Target, toxin RelE3 from an unclassified Methanothrix (possibly one domain of it): MVFTLELSRTAQKALNKLPANAVKRIWAHLEEIKNDPYRPRPLADIVPVEGSDITYRLRIGRLRVEYEVHENNDSIKISKIFRKKRSSDYR

Starting antibody Fv: VH: QVQLQQSDAELVKPGASVKISCKASGYDFTDYAMHWAKQKPEQGLEWIGYINTLKGTAKYNEKFKGKATLTADKSSSTAYMQLNSLTSEDSAVYFCKRRAYFHWGQGTTLTVSS VL: DIQMTQSPASLSVSVGETVTITCRASENAYYYLAWYQQKQGKSPQLLVYAVSSLADGVPSRFSGSGSGTQYSLKINSLQSEDFGSYYCQHKDGRLLTFGGGTRLEIK

Folding the sequences together gives this model.
């Protein structure tokens, strides 16, 4: 089964701010989750987001992609894209 | 608040069919699949299958193909499970549940008495 | 299809004890493992989802853990209301598999 992807406006804006190599890595993994949005891959872990029955986080190095799996619609909505901050990055 | 209200207990004869209902409220019925499970007295839970409440397509545990038929009525926010060719092995409590983790119906007891 | 083997099948223990129930999967279950409590005559109630996330309102004496093919539910300082049956559940996309259950009885 193949899911359709849609990006939120927030996710599109975040993607536009990333370096080209990060964008390329994200798209490669997004093509993979279209086929199976649940199974982790060697270079991309997938974890459920606490408090939600349909939200997952794809972890690619320090990159994070949050998405919702709408199984009844066979669709995946990419809601957020961000980098994980190191603890040394906090004030 | 999410509620799944199942139909009342049924007492039926072997060879008959029965249709159990699960009426959903507190959410958009078509947002989530409806799953069904079987529990025989003092036994574990068995997954029967699910119905895609938006598209009306169902998927079954192989063990229940031909025994169970899952349907959904969007206008009444109600999922149905029909069980055919009943035998004493079908006597159990049947549950509907929303998606993977949350919210179960209260259960419907089916007794098949010869 | 993945199979879930739950142990023990039953346990007789006293209030205040700590118990551990295990669920073994025939293949990697990743984060898609949940635990339910069922009181006699009632529907199952979610305790833990995503291996270790407690459902709302579940006491902190319950904890889930595990990875790969081995998962556990731990109950610290057992209370009288904790007696009943416990089930693990695996989710593989839209497919569900239940463990055989554990009956937790008062000694």
């Amino acid at each position: 089964m193949v899911f359709t992807l849609e990006l939120s406006r927030t996710a599109q804006k975040a993607l536009n701010k990333l370096p080209a190599n990060a964008v390329k890595r994200i798209w490669a993994h997004l093509e993979e989750i279209k086929n199976d949005p649940y199974r982790p891959r060697p270079l991309a872990d997938i974890v459920p987001v606490e408090g939600s029955d349909i939200t997952y986080r794809l972890r690619i190095g320090r990159l994070r992609v949050e998405y919702e799996v709408h199984e009844n619609n066979d669709s995946i909505k990419i809601s957020k894209i961000f980098r994980k901050k190191r603890s040394s990055d906090y004030r | 608040q999410v509620q799944l209200q199942q139909s009342d207990a049924e007492l039926v004869k072997p060879g008959a069919s029965v249709k159990i209902s699960c009426k959903a409220s507190g959410y958009d019925f078509t947002d989530y699949a409806m799953h069904w499970a079987k529990q025989k007295p003092e036994q574990g839970l068995e997954w029967i299958g699910y119905i895609n409440t938006l598209k009306g397509t169902a998927k079954y545990n192989e063990k229940f193909k031909g025994k169970a038929t899952l349907t959904a009525d969007k206008s009444s926010s109600t999922a149905y499970m029909q069980l055919n060719s009943l035998t004493s092995e079908d006597s159990a409590v049947y549950f509907c549940k929303r998606r993977a983790y949350f919210h179960w119906g209260q259960g419907t007891t089916l007794t098949v008495s010869s | 299809d993945i199979q879930m083997t739950q142990s023990p099948a039953s346990l007789s223990v006293s209030v205040g004890e700590t118990v551990t129930i295990t669920c073994r999967a025939s293949e990697n279950a990743y984060y898609y493992l949940a635990w339910y409590q069922q009181k006699q005559g009632k529907s199952p109630q979610l305790l833990v989802y995503a291996v270790s996330s407690l459902a709302d309102g579940v006491p902190s004496r319950f904890s889930g853990s595990g990875s790969g093919t081995q998962y556990s539910l731990k109950i610290n300082s057992l209370q009288s209301e904790d007696f009943g049956s416990y089930y693990c559940q695996h989710k593989d996309g839209r497919l569900l598999t239940f463990g055989g259950g554990t009956r937790l009885e008062i000694k």

The site comprised strand residues such as Val47, Pro48 and Tyr56 and loop stretches including Tyr38 to Pro40, Val49 to Ile54 and Glu71 to Asn73. Numbering is sequential along each chain. Binder residues are marked VH or VL, and unmarked residues are the target's.

Nothing here was made or tested, and all structures and binding effects are predictions. Each variant was built on the reference, the best design up to that point.

## Variant 1

VH p.Ala33Leu + VL p.Ser53Tyr + VL p.Lys91Arg raised predicted binding over the starting design, and this became the reference. VH Leu33 (CDR-H1) reached Glu71. VL Tyr53 (CDR-L2) turned a glancing contact into packing on Pro48 and Glu50, plus a hydrogen bond to the Pro48 backbone. VL Arg91 (CDR-L3) kept lysine's salt bridge to Glu71 and added a hydrogen bond to Tyr56. Any of them could have contributed.

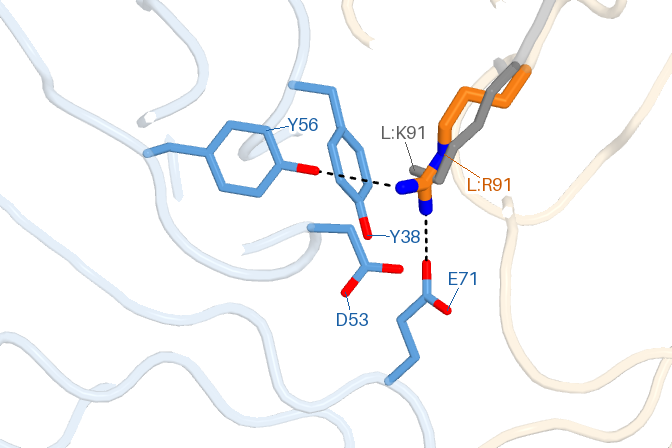
VL p.Lys91Arg near Tyr56 and Glu71, with the old side chain gray, the new one orange and target residues blue. Dashes in these pictures mark polar contacts in a single prediction; the discussion ignores those that don't recur across predictions.

## Variant 2

With VL p.Ala50Phe + VL p.Arg94Lys, predicted binding weakened. VL Phe50 (CDR-L2) extended alanine's Pro48 contact to Asp53 and Tyr56, while VL Lys94 (CDR-L3) preserved arginine's contacts with Glu71 and Asp74. VL Tyr31 lost Val47, but the contacts offered no clear explanation.

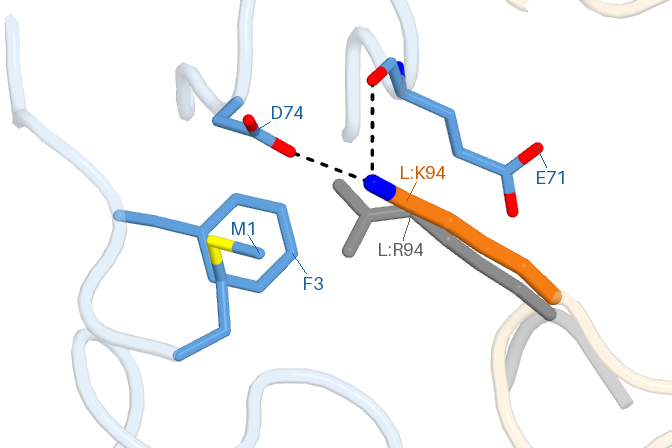
VL p.Arg94Lys near Glu71 and Asp74.

## Variant 3

What VH p.Asn52Arg + VL p.Tyr49Phe + VL p.Ala50Val did was reduce modelled binding. In CDR-H2, VH Arg52 traded packing and a backbone hydrogen bond at Asn72 for a salt bridge to Asp74. Framework residue VL Phe49, lacking a hydroxyl, lost the bond to the Gly51 backbone, while VL Val50 still touched Pro48. The new charge pair apparently did not make up for the lost bonds.

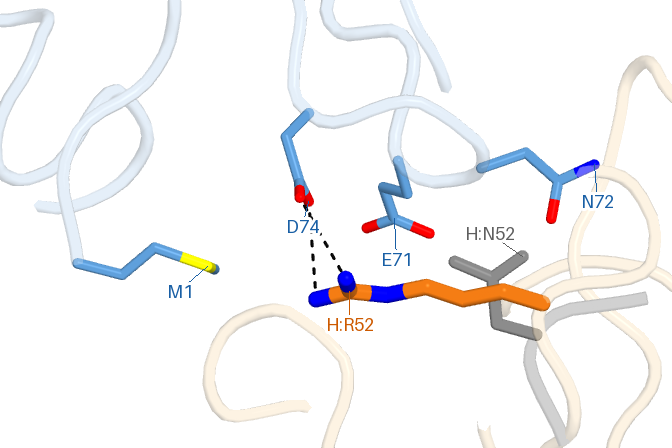
VH p.Asn52Arg near Asn72 and Asp74.

## Variant 4

The VH p.Thr53Pro + VL p.Tyr53Ser variant showed reduced predicted binding. Proline in CDR-H2 gave up threonine's hydrogen bond to Asn72. VL Ser53 hydrogen-bonded to Glu50 but lost both of tyrosine's contacts with Pro48, probably for lack of reach.

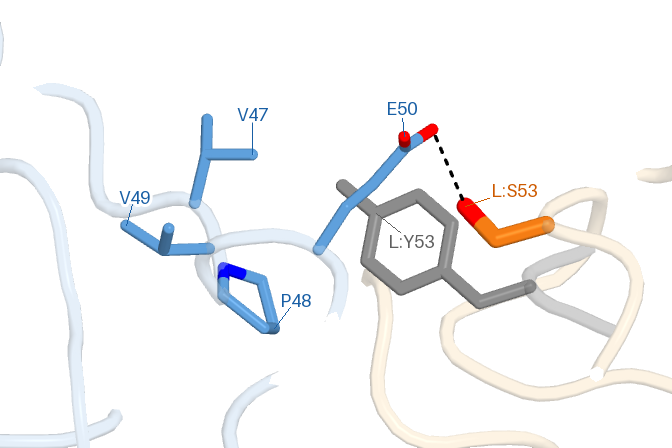
VL p.Tyr53Ser near Pro48 and Glu50.

## Variant 5

The outcome of VL p.Tyr31Arg + VL p.Ala50Phe was a predicted gain in binding, and both were carried forward. VL Arg31 (CDR-L1) made no steady contact, while VL Phe50 took over the old tyrosine's packing on Val47 and Pro48. Since phenylalanine missed Val47 in variant 2, removing the tyrosine may have made room on this hydrophobic patch.

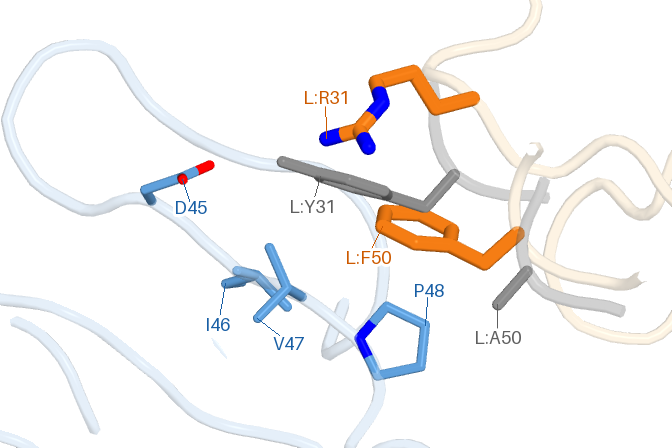
VL p.Tyr31Arg + VL p.Ala50Phe near Val47 and Pro48.

## Variant 6

VL p.Tyr30Ser + VL p.Phe50Met + VL p.Asp92Glu sent predicted binding far below the reference. In CDR-L1, VL Ser30 lost tyrosine's packing on Arg39 and Pro40. VL Met50 kept Pro48 but exchanged Val47 for Tyr56, and VL Glu92 (CDR-L3) lost a marginal contact with Arg39. Removing two rings from the interface was the likely cost.

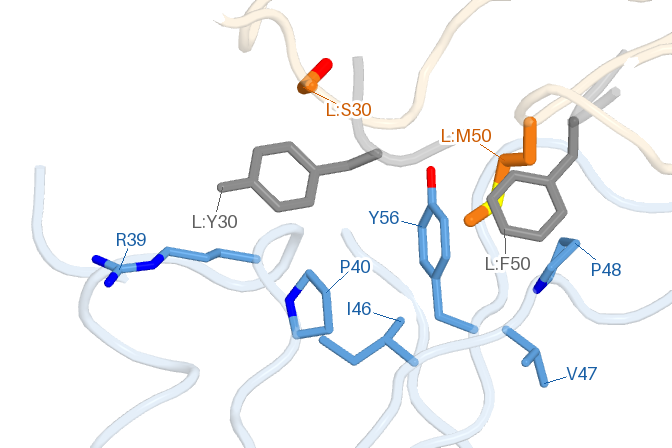
VL p.Phe50Met + VL p.Tyr30Ser near Arg39, Pro40, Val47 and Pro48.

## Variant 7

With VH p.Tyr101Phe + VL p.Tyr30Arg, computed binding weakened. VH Phe101 (CDR-H3) only grazed Asp53, where tyrosine had packed. VL Arg30 lost Pro40 and placed a positive charge beside Arg39, a plausible source of repulsion.

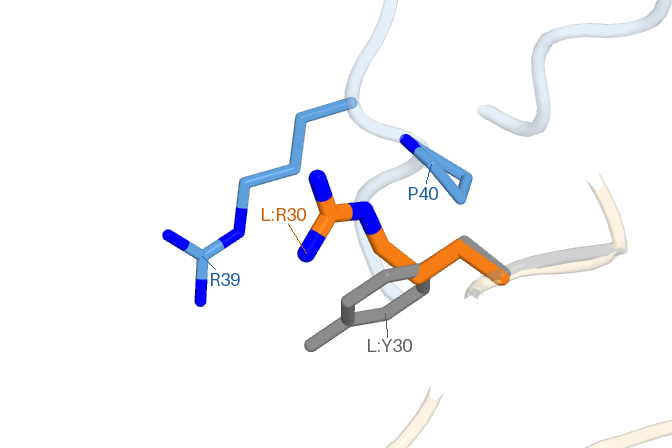
VL p.Tyr30Arg near Arg39 and Pro40.

## Variant 8

What VL p.Tyr30His + VL p.Tyr53Leu did was lower predicted binding. The histidine ring retained packing on Arg39 and Pro40. VL Leu53, however, merely brushed Pro48 and Glu50 and could not replace tyrosine's hydrogen bond, making it the likelier cause.

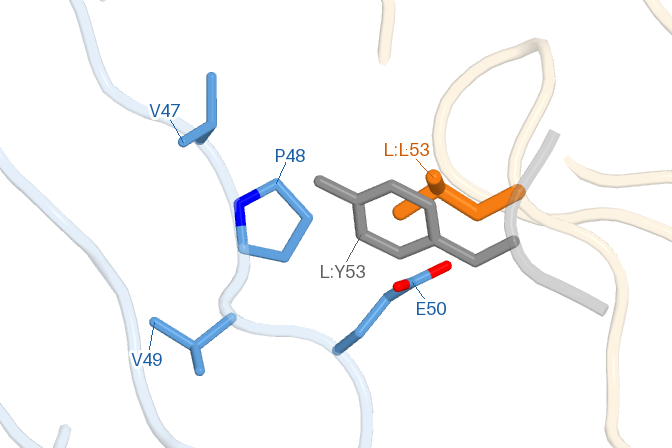
VL p.Tyr53Leu near Pro48 and Glu50.

## Variant 9

The VH p.Tyr32Phe + VL p.Tyr32Gly + VL p.Arg91Val variant showed greatly reduced predicted binding. VH Phe32 (CDR-H1) kept its backbone bond to Asn72 and added packing on Asp53 and Ile54. VL Gly32 (CDR-L1) lost the hydrogen bond to the Tyr38 backbone and all packing, while VL Val91 lost Tyr56 and Glu71. These VL losses probably dominated.

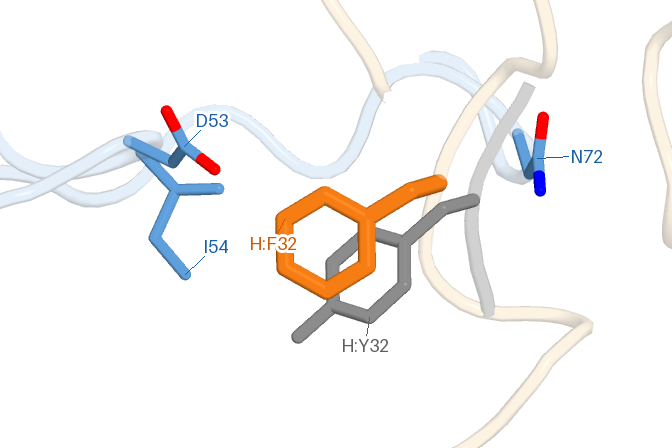
VH p.Tyr32Phe near Asp53, Ile54 and Asn72.

## Variant 10

The outcome of VL p.Tyr32Arg + VL p.Tyr49Asn was a large predicted loss of binding. VL Arg32 formed a salt bridge with Asp36 and packed on Tyr38 and Arg39, but lost the bond to the Tyr38 backbone. The shorter VL Asn49 no longer bonded to Gly51. As in variant 3, a new salt bridge seemed poor compensation for bonds to the target's backbone.

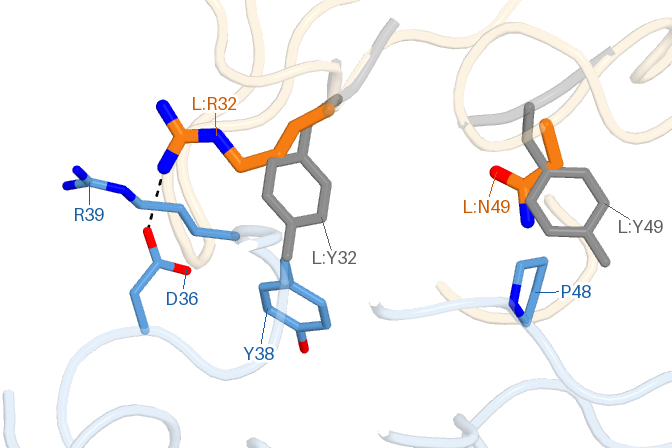
VL p.Tyr32Arg + VL p.Tyr49Asn near Asp36, Tyr38 and Pro48, with the old binder overlaid on the new pose.

## Variant 11

VH p.Tyr101Glu + VL p.Tyr53Leu + VL p.Arg91Leu brought predicted binding down sharply. VH Glu101 lost contact with Asp53, perhaps through charge repulsion. VL Leu53 retained only Glu50, and VL Leu91 could supply neither the hydrogen bond to Tyr56 nor the charge for Glu71.

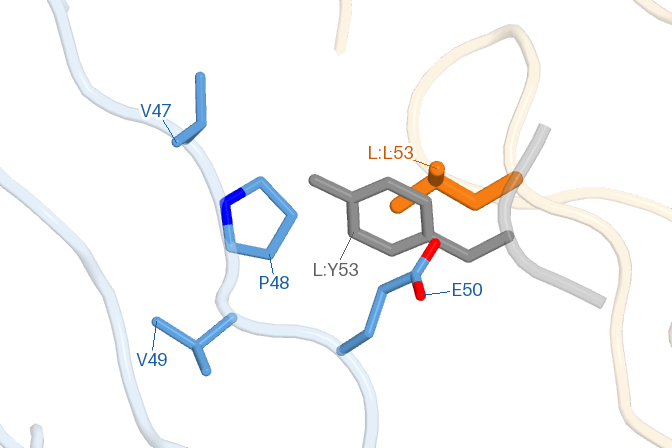
VL p.Tyr53Leu near Pro48 and Glu50.

## Variant 12

With VL p.Tyr30Asp + VL p.Tyr53Ile, modelled binding weakened greatly. VL Asp30 touched Pro40 but formed no salt bridge with Arg39, despite its opposite charge. VL Ile53 kept Glu50 and lost Pro48. Both positions appeared to benefit from tyrosine's broad ring.

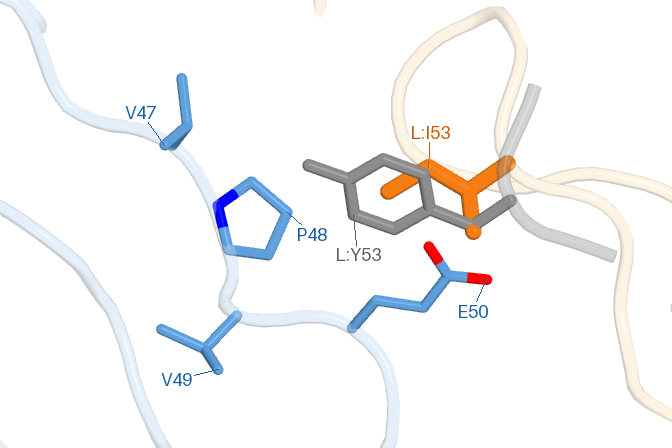
VL p.Tyr53Ile near Pro48 and Glu50.

## Variant 13

What VH p.Asn52Asp + VH p.Thr53Asp did was reduce predicted binding. VH Asp53 kept a hydrogen bond to Asn72, but VH Asp52, lacking asparagine's amide donor, lost the bond to that residue's backbone. Two added negative charges may also have been unfavorable near Glu71 and Asp74.

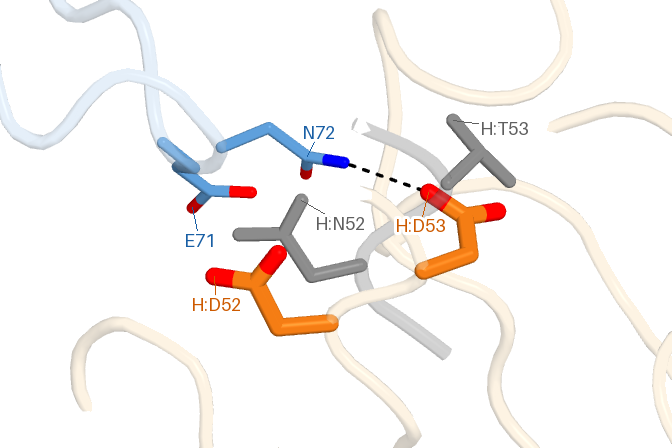
VH p.Asn52Asp + VH p.Thr53Asp near Glu71 and Asn72.

## Variant 14

The VH p.Thr53Pro + VL p.Tyr32Asn variant showed improved predicted binding and became the reference. Proline again lost the hydrogen bond to Asn72. VL Asn32 gave up packing on Tyr38, Pro48 and Tyr56 but, unlike glycine or arginine, kept the bond to the Tyr38 backbone. VH Arg99 (CDR-H3) gained a hydrogen bond to Tyr38 and packing on Ile54. The smaller side chain may have allowed a closer fit, though neither mutation was tried alone.

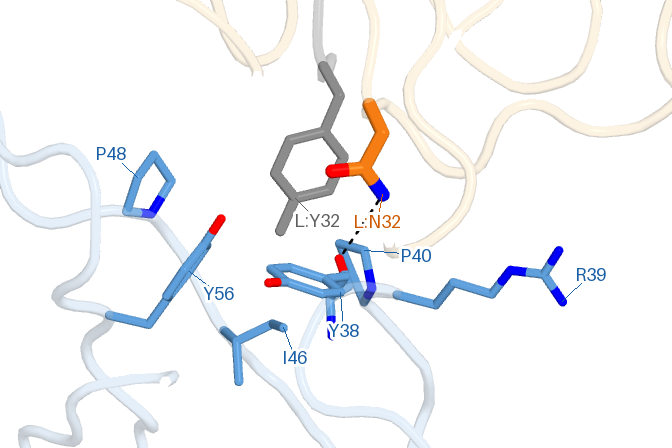
VL p.Tyr32Asn near Tyr38, Pro48 and Tyr56.

## Variant 15

The outcome of VH p.Arg98Tyr + VL p.Arg91Phe was a large loss of computed binding. VH Tyr98 (CDR-H3) lost the salt bridge to Asp53. VL Phe91 only grazed Tyr38 and Tyr56, where arginine had hydrogen-bonded to both and paired with Glu71. Aromatic bulk apparently could not replace positive charge here.

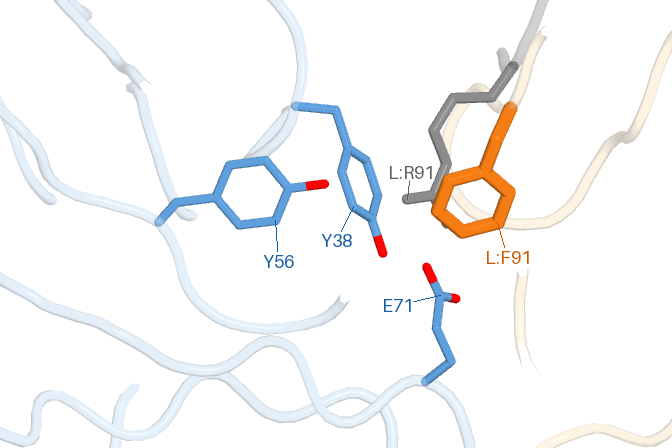
VL p.Arg91Phe near Tyr38, Tyr56 and Glu71.

## Variant 16

VH p.Arg99Leu + VL p.Arg91Ile left predicted binding far below the reference. VH Arg99 had hydrogen-bonded to Tyr38 and the backbones of Asp53 and Val69, and both arginines had paired with Glu71. The variant could not be placed reliably on the target, so its contacts were unknown, but aliphatic side chains could not have supplied those bonds.

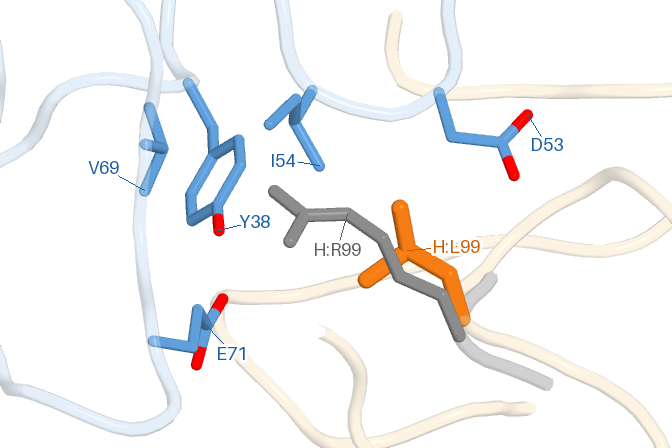
VH p.Arg99Leu near Tyr38, Asp53, Val69 and Glu71.

## The best design and what the target favored

Variant 14 was the best overall, with a confidently modelled interface and far better predicted binding than the start. It carried VH p.Ala33Leu + VH p.Thr53Pro + VL p.Tyr31Arg + VL p.Tyr32Asn + VL p.Ala50Phe + VL p.Ser53Tyr + VL p.Lys91Arg.

Final sequence: VH: QVQLQQSDAELVKPGASVKISCKASGYDFTDYLMHWAKQKPEQGLEWIGYINPLKGTAKYNEKFKGKATLTADKSSSTAYMQLNSLTSEDSAVYFCKRRAYFHWGQGTTLTVSS VL: DIQMTQSPASLSVSVGETVTITCRASENAYRNLAWYQQKQGKSPQLLVYFVSYLADGVPSRFSGSGSGTQYSLKINSLQSEDFGSYYCQHRDGRLLTFGGGTRLEIK

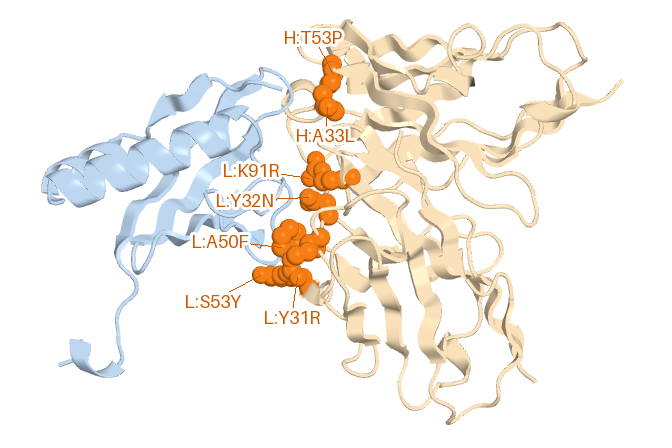
The final complex, with the target pale blue, the binder pale orange and side chains that differ from the start as orange spheres.

Mutations always came in groups, so these preferences are inferences. The predictions favored arginines against the acidic residues: VL Arg91 and VH Arg99 at Glu71, VH Arg98 at Asp53, and VL Arg94 at Asp74. Every variant with a hydrophobic residue at VL 91 fared far worse.

They favored rings on the surfaces around the prolines: VL Phe50 on Pro40, Val47 and Pro48, paired with VL Arg31; VL Tyr53 on Pro48 and Glu50; and VL Tyr30 on Arg39. They also favored side chains that hydrogen-bonded to the target's backbone: VL Asn32 to Tyr38, VL Tyr49 to Gly51, and VH Asn52 to Asn72.

They argued against removing the central arginines, replacing VL Tyr30 or VL Tyr53, adding acids near the target's acidic residues, and trading those backbone hydrogen bonds for new salt bridges.